Replacements in a nanobody against endoribonuclease YoeB

Target, endoribonuclease YoeB: MKQSNWQVKMVRSARGDLKKVRQSYLRDTFSEILATLKTNPFEETQSFEKLTPPAAGKYSRRLNGQHRVVYKVDKAKQIVTILSLSAWPHYK

Starting nanobody, numbered sequentially rather than by an antibody scheme: EVQLVESGGGLVQAGGSLRLSCAASGRTEGLLEMGWFRQAPGKERTFVARIDLFVGKTYYADSVKGRFTISRDNAKNTVYLQMNSLKPEDTAIYYCAASQTFSNTYYFDYWGQGTQVTVSS

Structure prediction before any mutation:
């Protein structure tokens, strides 16, 4: 049985970026990532990566060469929270 | 703080049509899905249709497929439910719902007050 009941929400700081992604060439790719997150946030597609440190429970999936969706997972509540849609070079 | 206001309900003969509207106001930038549910007297609220506010993908309950169409006006933060070939079984209070989450379930954060649809034989 697919785990098709994950709820995907976004932190407030990432919600503004969602509108920009929707109006950009990244729209279809992000839609595919959303579909994956709603069914199985651990699926090994889209350059799935568990981020360091492992205890933080954070993951990423690739939007394009410069952009990733960074999210955390609460397995007990089956909630995925998108933390960032931004590019890597200013990850400070 | 999102407010949802439904309109367009009423009395209609079987076989007729109605178009429901749901206007969202307030902090609507965070909404990711909107949908319609209905509740007949003495029954539980049931899913009718929903639309993904990201790319506009739609989903329908089997009982309304082919007869009802959910659509969106992005410019007005409004969703519509076009109801055709109405049957007495469609009689219910229709509720608009909205969510700040994407989900394959019927979880919704905000609900309207409902609009009555009555279909007479």
């Amino acid at each position: 049985m697919k785990q098709s009941n994950w709820q995907v929400k976004m932190v407030r700081s990432a919600r503004g970026d969602l509108k920009k992604v929707r109006q950009s060439y990244l729209r279809d790719t992000f839609s595919e990532i959303l579909a994956t997150l709603k069914t199985n946030p651990f699926e090994e597609t889209q350059s799935f990566e568990k981020l360091t440190p492992p205890a933080a429970g954070k993951y990423s999936r690739r939007l394009n060469g410069q952009h990733r969706v960074v999210y955390k997972v609460d397995k007990a509540k089956q909630i995925v929270t998108i933390l960032s849609l931004s590019a890597w070079p200013h990850y400070k | 703080e999102v407010q949802l206001v439904e309109s367009g309900g009423g009395l209609v003969q079987a076989g007729g049509s109605l178009r429901l509207s749901c206007a969202a106001s307030g902090r609507t930038e965070g909404l990711l899905e909107m949908g319609w549910f209905r509740q007949a007297p003495g029954k539980e609220r049931t899913f009718v249709a929903r639309i993904d506010l990201f790319v506009g993908k739609t989903y329908y309950a089997d009982s309304v497929k082919g007869r009802f169409t959910i659509s969106r006006d992005n410019a007005k933060n409004t969703v519509y439910l076009q109801m055709n070939s109405l049957k007495p079984e469609d009689t219910a209070i229709y509720y608009c719902a909205a969510s700040q989450t994407f989900s394959n379930t019927y979880y919704f954060d905000y609900w309207g007050q409902g609009t009555q649809v009555t279909v007479s034989s």

All structures and outcomes here are computed predictions, and none has been tested by experiment.

1. Q: The starting binder has no reliable placement on the target, so its contacts are unknown. Do V55L in CDR2 and F102Y in CDR3 improve or worsen binding? A: They greatly improve predicted binding, and this mutant becomes the reference, the design that new replacements are made in and compared with. Binder L55 lies against target L18 and F30 and makes a backbone hydrogen bond with R27. Binder Y102 pairs backbone to backbone with target V8 and rests on L34 and K38. Covering hydrophobic surface probably helps, though neither replacement can be credited alone.

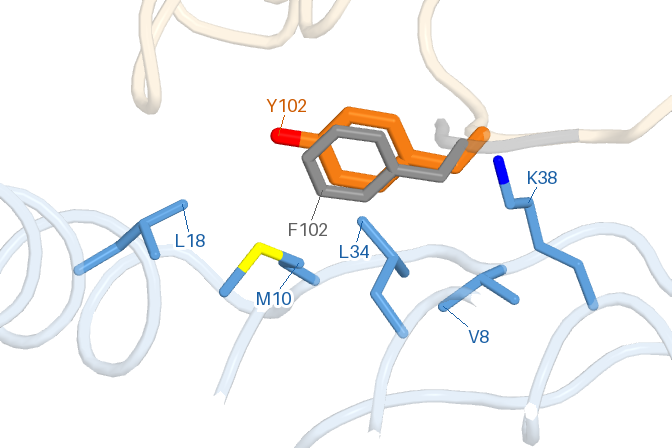
Binder F102Y, with the old side chain gray, the new one orange, and target V8, M10, L18, L34 and K38 blue. In every panel, a dashed line is a polar contact in that particular model; the text follows the consensus of the predictions, so the two can differ.

2. Q: Binder T101 rests on Q7 and K9 of a target strand. Would T101I likely compromise the binder's hold? A: Yes, the predicted hold weakens, and T101 stays. The mutant cannot be placed with confidence, so there are no contacts to explain the loss.

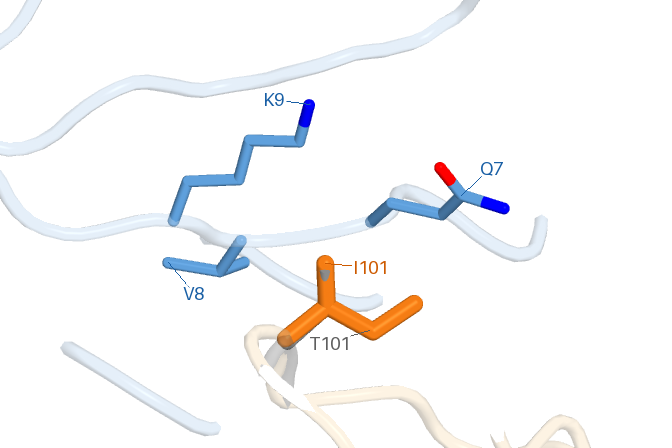
Binder T101I beside target Q7, V8 and K9.

3. Q: Binder G30 in CDR1 grazes target R15, while binder L55 meets target L18, F30 and R27. After G30S and L55V, how well does this binder bind? A: Probably far less well than before, so neither is kept. No dependable pose remains. Valine may be too short to cover the helical surface that leucine reaches, although this pair does not separate the two effects.

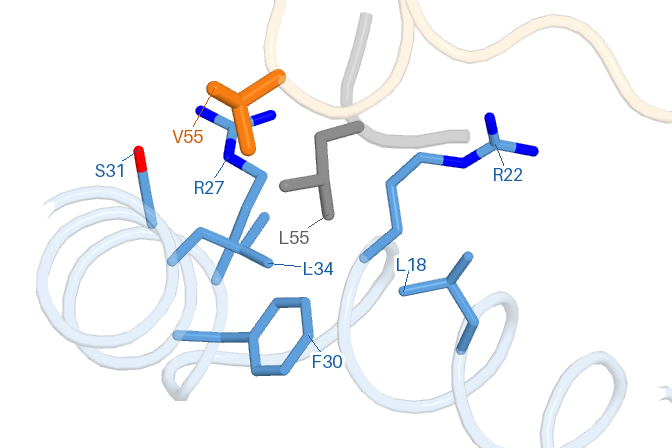
Binder L55V with target L18, R22, R27, F30, S31 and L34.

4. Q: Does the T101V mutant, which alters the binder residue lying on target Q7 and K9, bind less well than the reference? A: No, it is predicted to bind about as well, and the reference stands. Valine touches the same residues. It resembles threonine in shape, which suggests that the hydroxyl contributes little here.

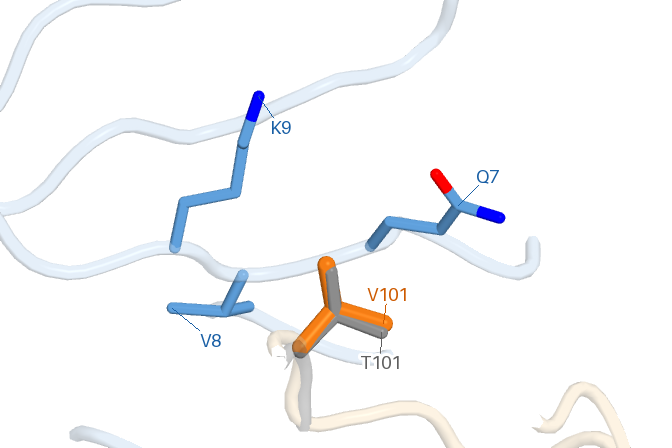
Binder T101V beside target Q7, V8 and K9.

5. Q: Can you tell me whether T101Y, replacing that same threonine over target Q7 and K9, improves or worsens binding? A: It improves predicted binding and enters the reference. Binder Y101 keeps both contacts and extends to target V8 and I79, while binder L55 gains target R22. The broad ring probably covers more of the strand than threonine can.

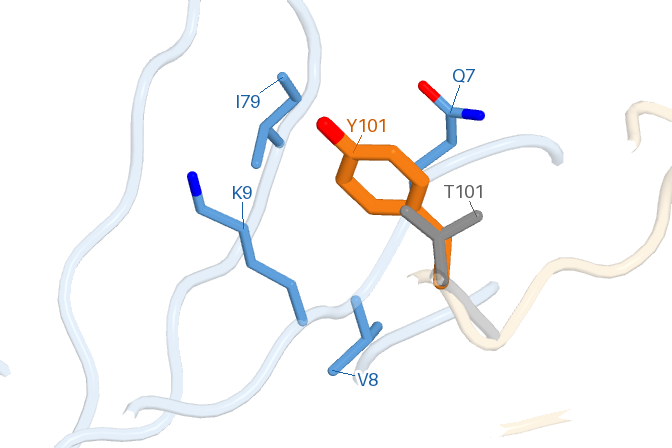
Binder T101Y with target Q7, V8, K9 and I79.

6. Q: Binder L32 contacts target M10 and R15, and binder Y102 holds target V8 and L34. Binder S103 skims target W6, Q7 and K38, and binder Y107 also skims that Q7. Would L32N, Y102F, S103G and Y107D compromise the hold? A: Yes, the predicted loss is large, and all are dropped. Binder N32 and D107 hydrogen-bond to target R15 and Q7 respectively. Binder F102 spreads over more of the target, while binder F54 shifts from target R15 and K19 to R22 and F30. The new contacts may not repay the lost packing and glycine's added flexibility.

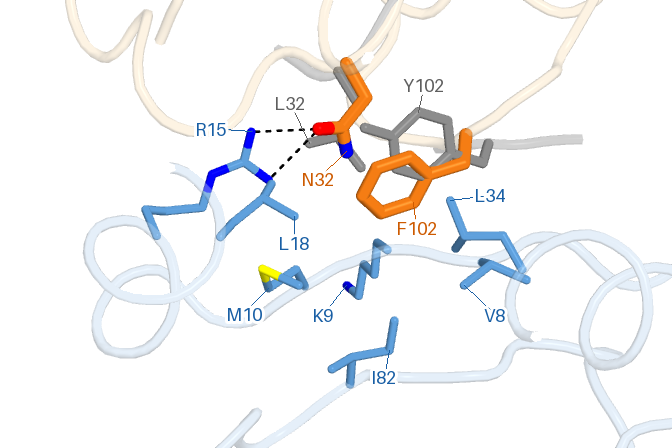
Binder Y102F and L32N with target V8, K9, M10, R15, L18, L34 and I82.

7. Q: Binder G30 only brushes target R15. Does the G30S mutant bind less well than the reference? A: No, about as well in the prediction, so the reference is unchanged. Serine brushes the same arginine, and binder Y107 settles against target Q7. This tolerance points to L55V as the likelier cause of the loss in mutant 3.

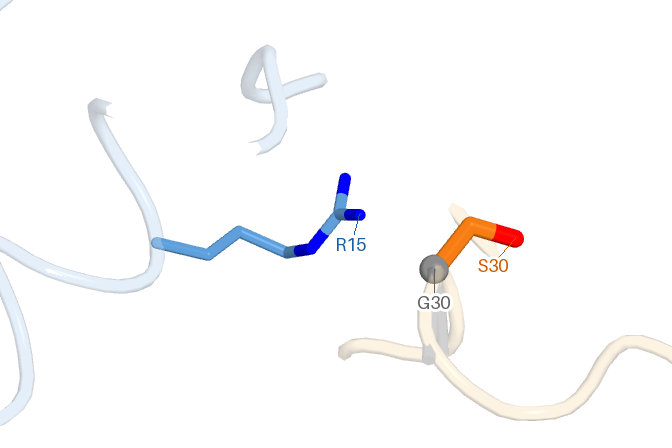
Binder G30S beside target R15.

8. Q: Binder L32 meets target M10 and R15, binder Y101 and Y102 line the target strand around V8, and binder S103 lightly touches target W6, Q7 and K38. Do L32K, Y101W, Y102L and S103R improve or worsen binding? A: They sharply worsen predicted binding and are discarded. The binder's placement becomes uncertain. Added positive charges near target R15 and K38 could be responsible, as could replacing both tyrosines.

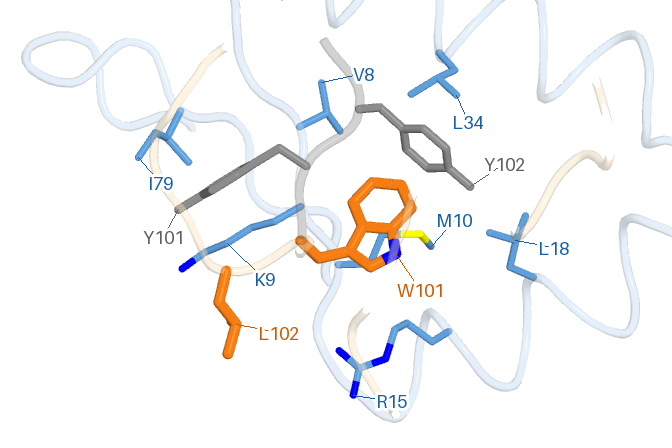
Binder Y101W and Y102L, overlaid on the reference pose, with target V8, K9, M10, R15, L18, L34 and I79.

9. Q: Binder E29 forms a salt bridge with target R12 and a backbone hydrogen bond with R15. Binder L55 engages target L18, R22, R27 and F30, while binder G30 and G56 graze target R15 and R27 respectively. Would E29Q, G30K, L55I and G56V loosen the hold? A: Yes, probably by a lot, and the reference stays. The salt bridge disappears, binder I55 contacts only target R27 and F30, and binder V56 finds no lasting partner. Poorer charge matching and a poorer fit for branched isoleucine are both plausible causes.

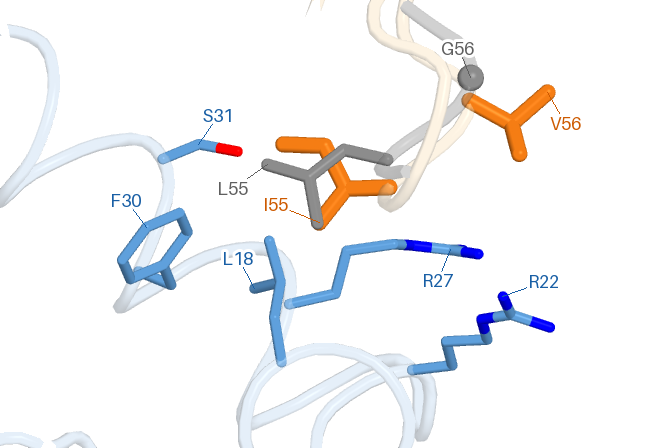
Binder L55I and G56V with target L18, R22, R27, F30 and S31.

10. Q: Binder Y102 pairs with the backbone of target V8 and leans on L34. After Y102F alone, how well does this binder bind? A: Probably less well than before, so tyrosine stays. Phenylalanine keeps the backbone bond and touches target V8, L34 and K38, but binder L55 trades target L18 and R22 for S31. Removing the hydroxyl seems to alter how the binder sits, at a cost to CDR2.

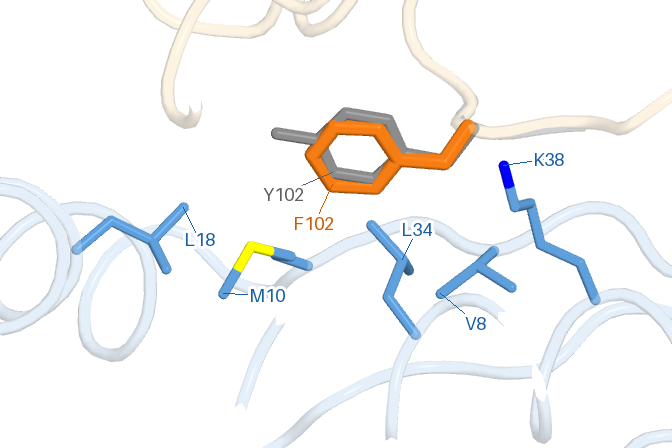
Binder Y102F with target V8, M10, L18, L34 and K38.

11. Q: Binder G30 and G56 make only glancing contact with target R15 and R27 respectively. Does the mutant with G30S and G56W bind less well than the reference? A: No, its predicted binding is about the same, and the pair is not adopted. Binder W56 lies against target R22, but the added contact brings no clear benefit in this combination.

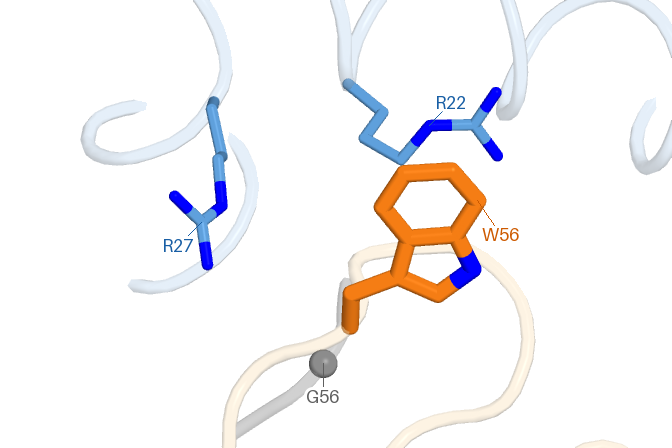
Binder G56W beside target R22 and R27.

12. Q: Binder E29 bonds with target R12 and R15, and binder G30 grazes the latter. Binder S99 has no steady partner, and binder Q100 skims target V8 and K9. Do E29D, G30S, S99R and Q100K improve or worsen binding? A: They improve it in the prediction, and all four join the reference. Binder D29 forms salt bridges with both target arginines, while binder S30, R99 and K100 touch little or nothing. Binder Y102 gains target K38, but binder Y101 loses target V8, K9 and I79. Better charge pairing may explain the gain, though E29D is not tested alone.

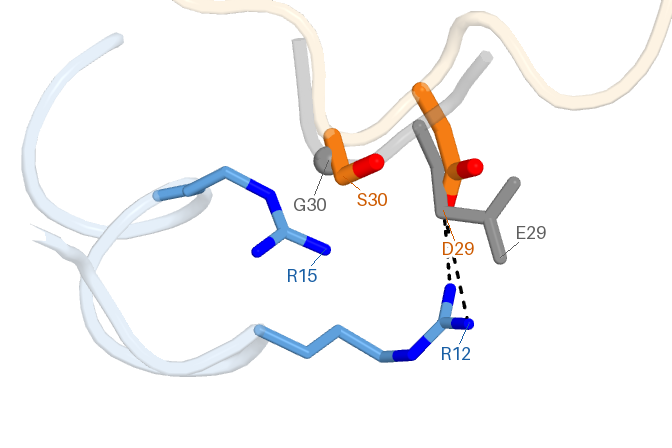
Binder E29D and G30S beside target R12 and R15.

13. Q: Binder L31 makes no lasting contact, and binder G56 just reaches target R27. Would L31I and G56W compromise the hold? A: Unlikely; the hold would probably tighten, and both pass into the reference. Binder W56 again rests on target R22, and binder I31 stays off the target. Binder R72 is no longer near the like charge of target R22, while binder L32 loses target M10. Less repulsion may help, but G56W gives no gain in mutant 11, so L31I or the changed background may matter too.

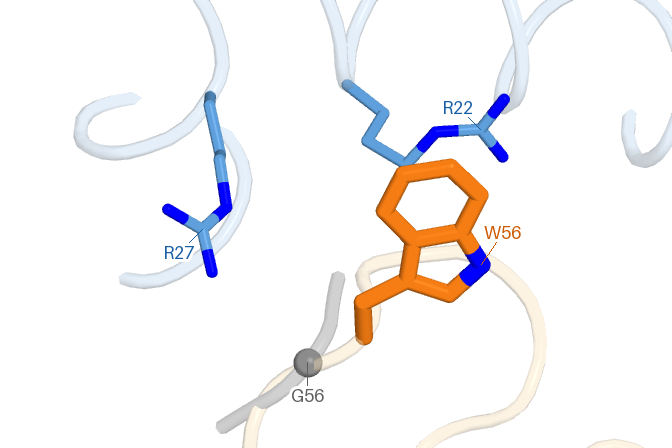
Binder G56W with target R22 and R27.

14. Q: Binder F54 covers target R15, L18 and K19, binder W56 meets target R22, and binder Y102 holds target V8, L34 and K38. Binder Y107 has no stable contact. After F54L, W56G, Y102I and Y107E, how well does this binder bind? A: Probably about as well as before, and the reference is retained. Binder L54 moves onto target M10, L18 and L34, and binder I102 preserves the tyrosine's contacts. New hydrophobic packing may offset the loss of the tryptophan and of the salt bridge from binder D29 to target R15.

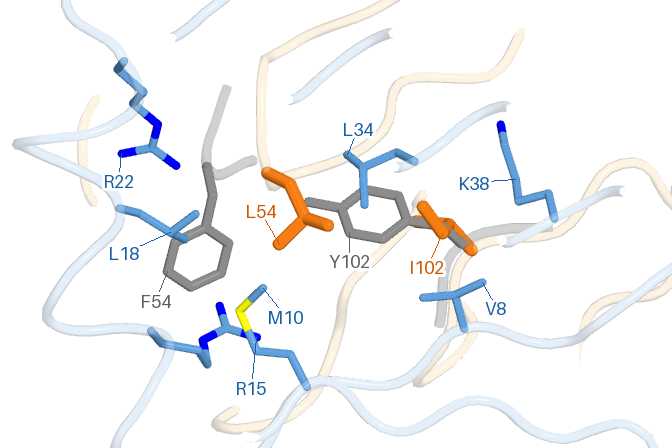
Binder Y102I and F54L with target V8, M10, R15, L18, R22, L34 and K38.

15. Q: Binder L55 sits among target L18, R22, R27 and F30, and binder Y102 among target V8, L34 and K38. Does the mutant with L55I and Y102N bind less well than the reference? A: Yes, far less well by prediction, and it is set aside. The binder adopts a different pose, with its I55 on target R62 and G65 and its N102 making a backbone hydrogen bond with target H67. Disturbing both anchors probably leaves too little to favor the original site.

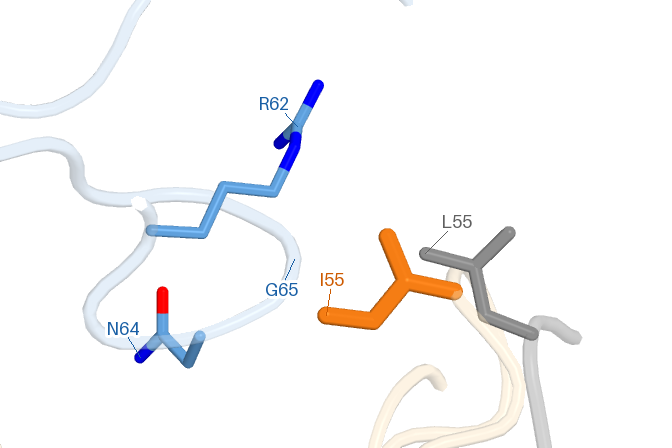
Binder L55I with target R62, N64 and G65, the reference overlaid on the mutant's pose.

16. Q: L55E and Y102V replace the same binder leucine by target L18 and F30 and tyrosine by target L34 and K38. Do they improve or worsen binding? A: They worsen predicted binding and are not kept. Binder E55 turns to target S31 and L34, hydrogen-bonding to the serine. Binder V102 retains target V8 and K38 but loses L34. A carboxylate probably suits the leucine's hydrophobic patch poorly, and the smaller valine may add to the loss.

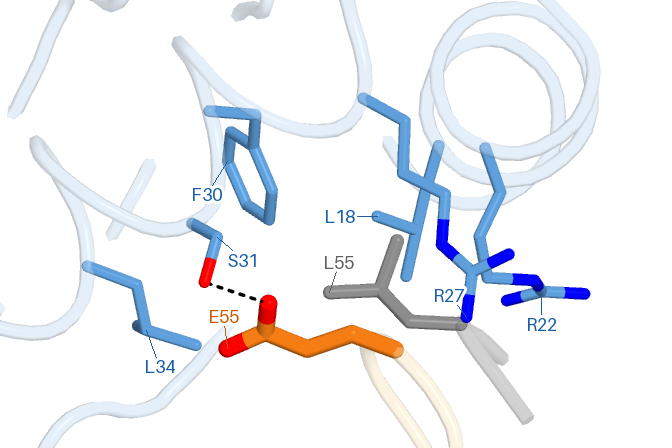
Binder L55E with target L18, R22, R27, F30, S31 and L34.

17. Q: Binder K100 makes only marginal contact with target K9. Would K100L compromise the hold? A: Yes, the modelled hold is much weaker, so lysine stays. The binder no longer settles into a reliable pose. So faint a contact does not explain this; the position may instead affect the shape or water exposure of CDR3.

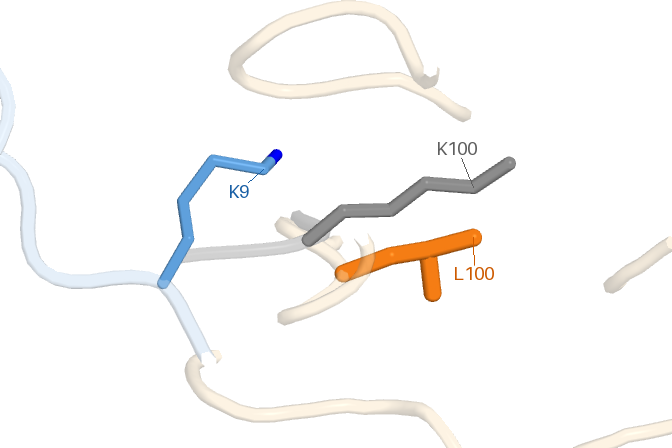
Binder K100L beside target K9.

18. Q: Binder L55 contacts target L18, R22, R27 and F30, and binder Y102 contacts target V8, L34 and K38. After L55R and Y102F, how well does this binder bind? A: Probably far less well than before, and the reference stands. No trustworthy placement emerges. Y102F is already unfavorable alone in mutant 10, and arginine may add repulsion from target R22 and R27.

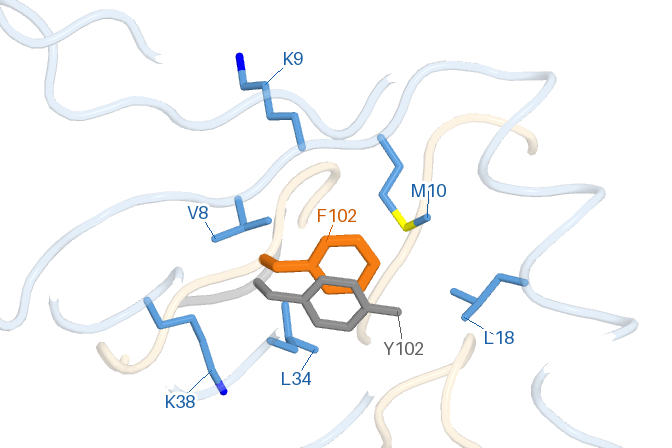
Binder Y102F, overlaid on the reference pose, with target V8, K9, M10, L18, L34 and K38.

The best design overall is mutant 13, which has a confidently modelled interface and is predicted to bind far better than the start. It carries E29D, G30S, L31I, V55L, G56W, S99R, Q100K, T101Y and F102Y.

Its sequence: EVQLVESGGGLVQAGGSLRLSCAASGRTDSILEMGWFRQAPGKERTFVARIDLFLWKTYYADSVKGRFTISRDNAKNTVYLQMNSLKPEDTAIYYCAARKYYSNTYYFDYWGQGTQVTVSS

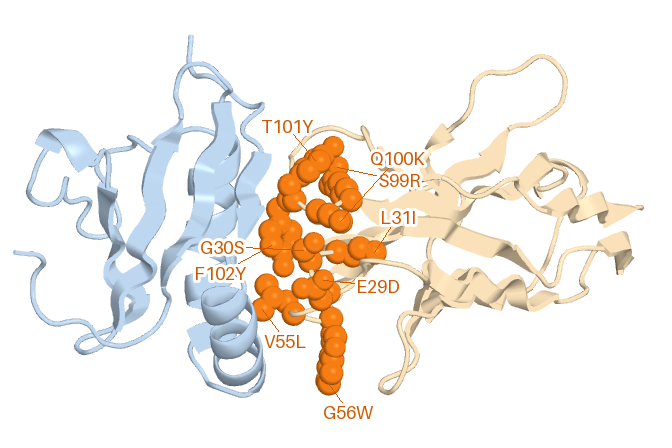
The final complex, with the target pale blue, the binder pale orange and side chains that differ from the start as orange spheres.

Against YoeB, the predictions favor a binder that covers the hydrophobic helical surface of target L18, F30 and L34 while pairing with the strand backbone at V8. Binder positions 55 and 102 appear to be the main anchors. Leucine is preferred at 55, where every mutant introducing valine, isoleucine, glutamate or arginine fares worse, though always alongside other replacements. At 102, tyrosine beats phenylalanine, and isoleucine is tolerated in one combination.

Around these anchors, the favored binder has tyrosine at 101, an acidic residue at 29 facing target R12 and R15, and hydrophobic residues at 32 and 54. Its tryptophan at 56 covers target R22, with a benefit that seems to depend on context. Binder N104 meets target K38 and T39, and binder T105 meets target N5, but neither is varied.

The predictions argue against isoleucine at binder position 101 and leucine at 100, even though the lysine there hardly reaches the target. Less directly, they discourage replacing the hydrophobic contacts with small polar or charged side chains, and placing new positive charges opposite the target's arginines.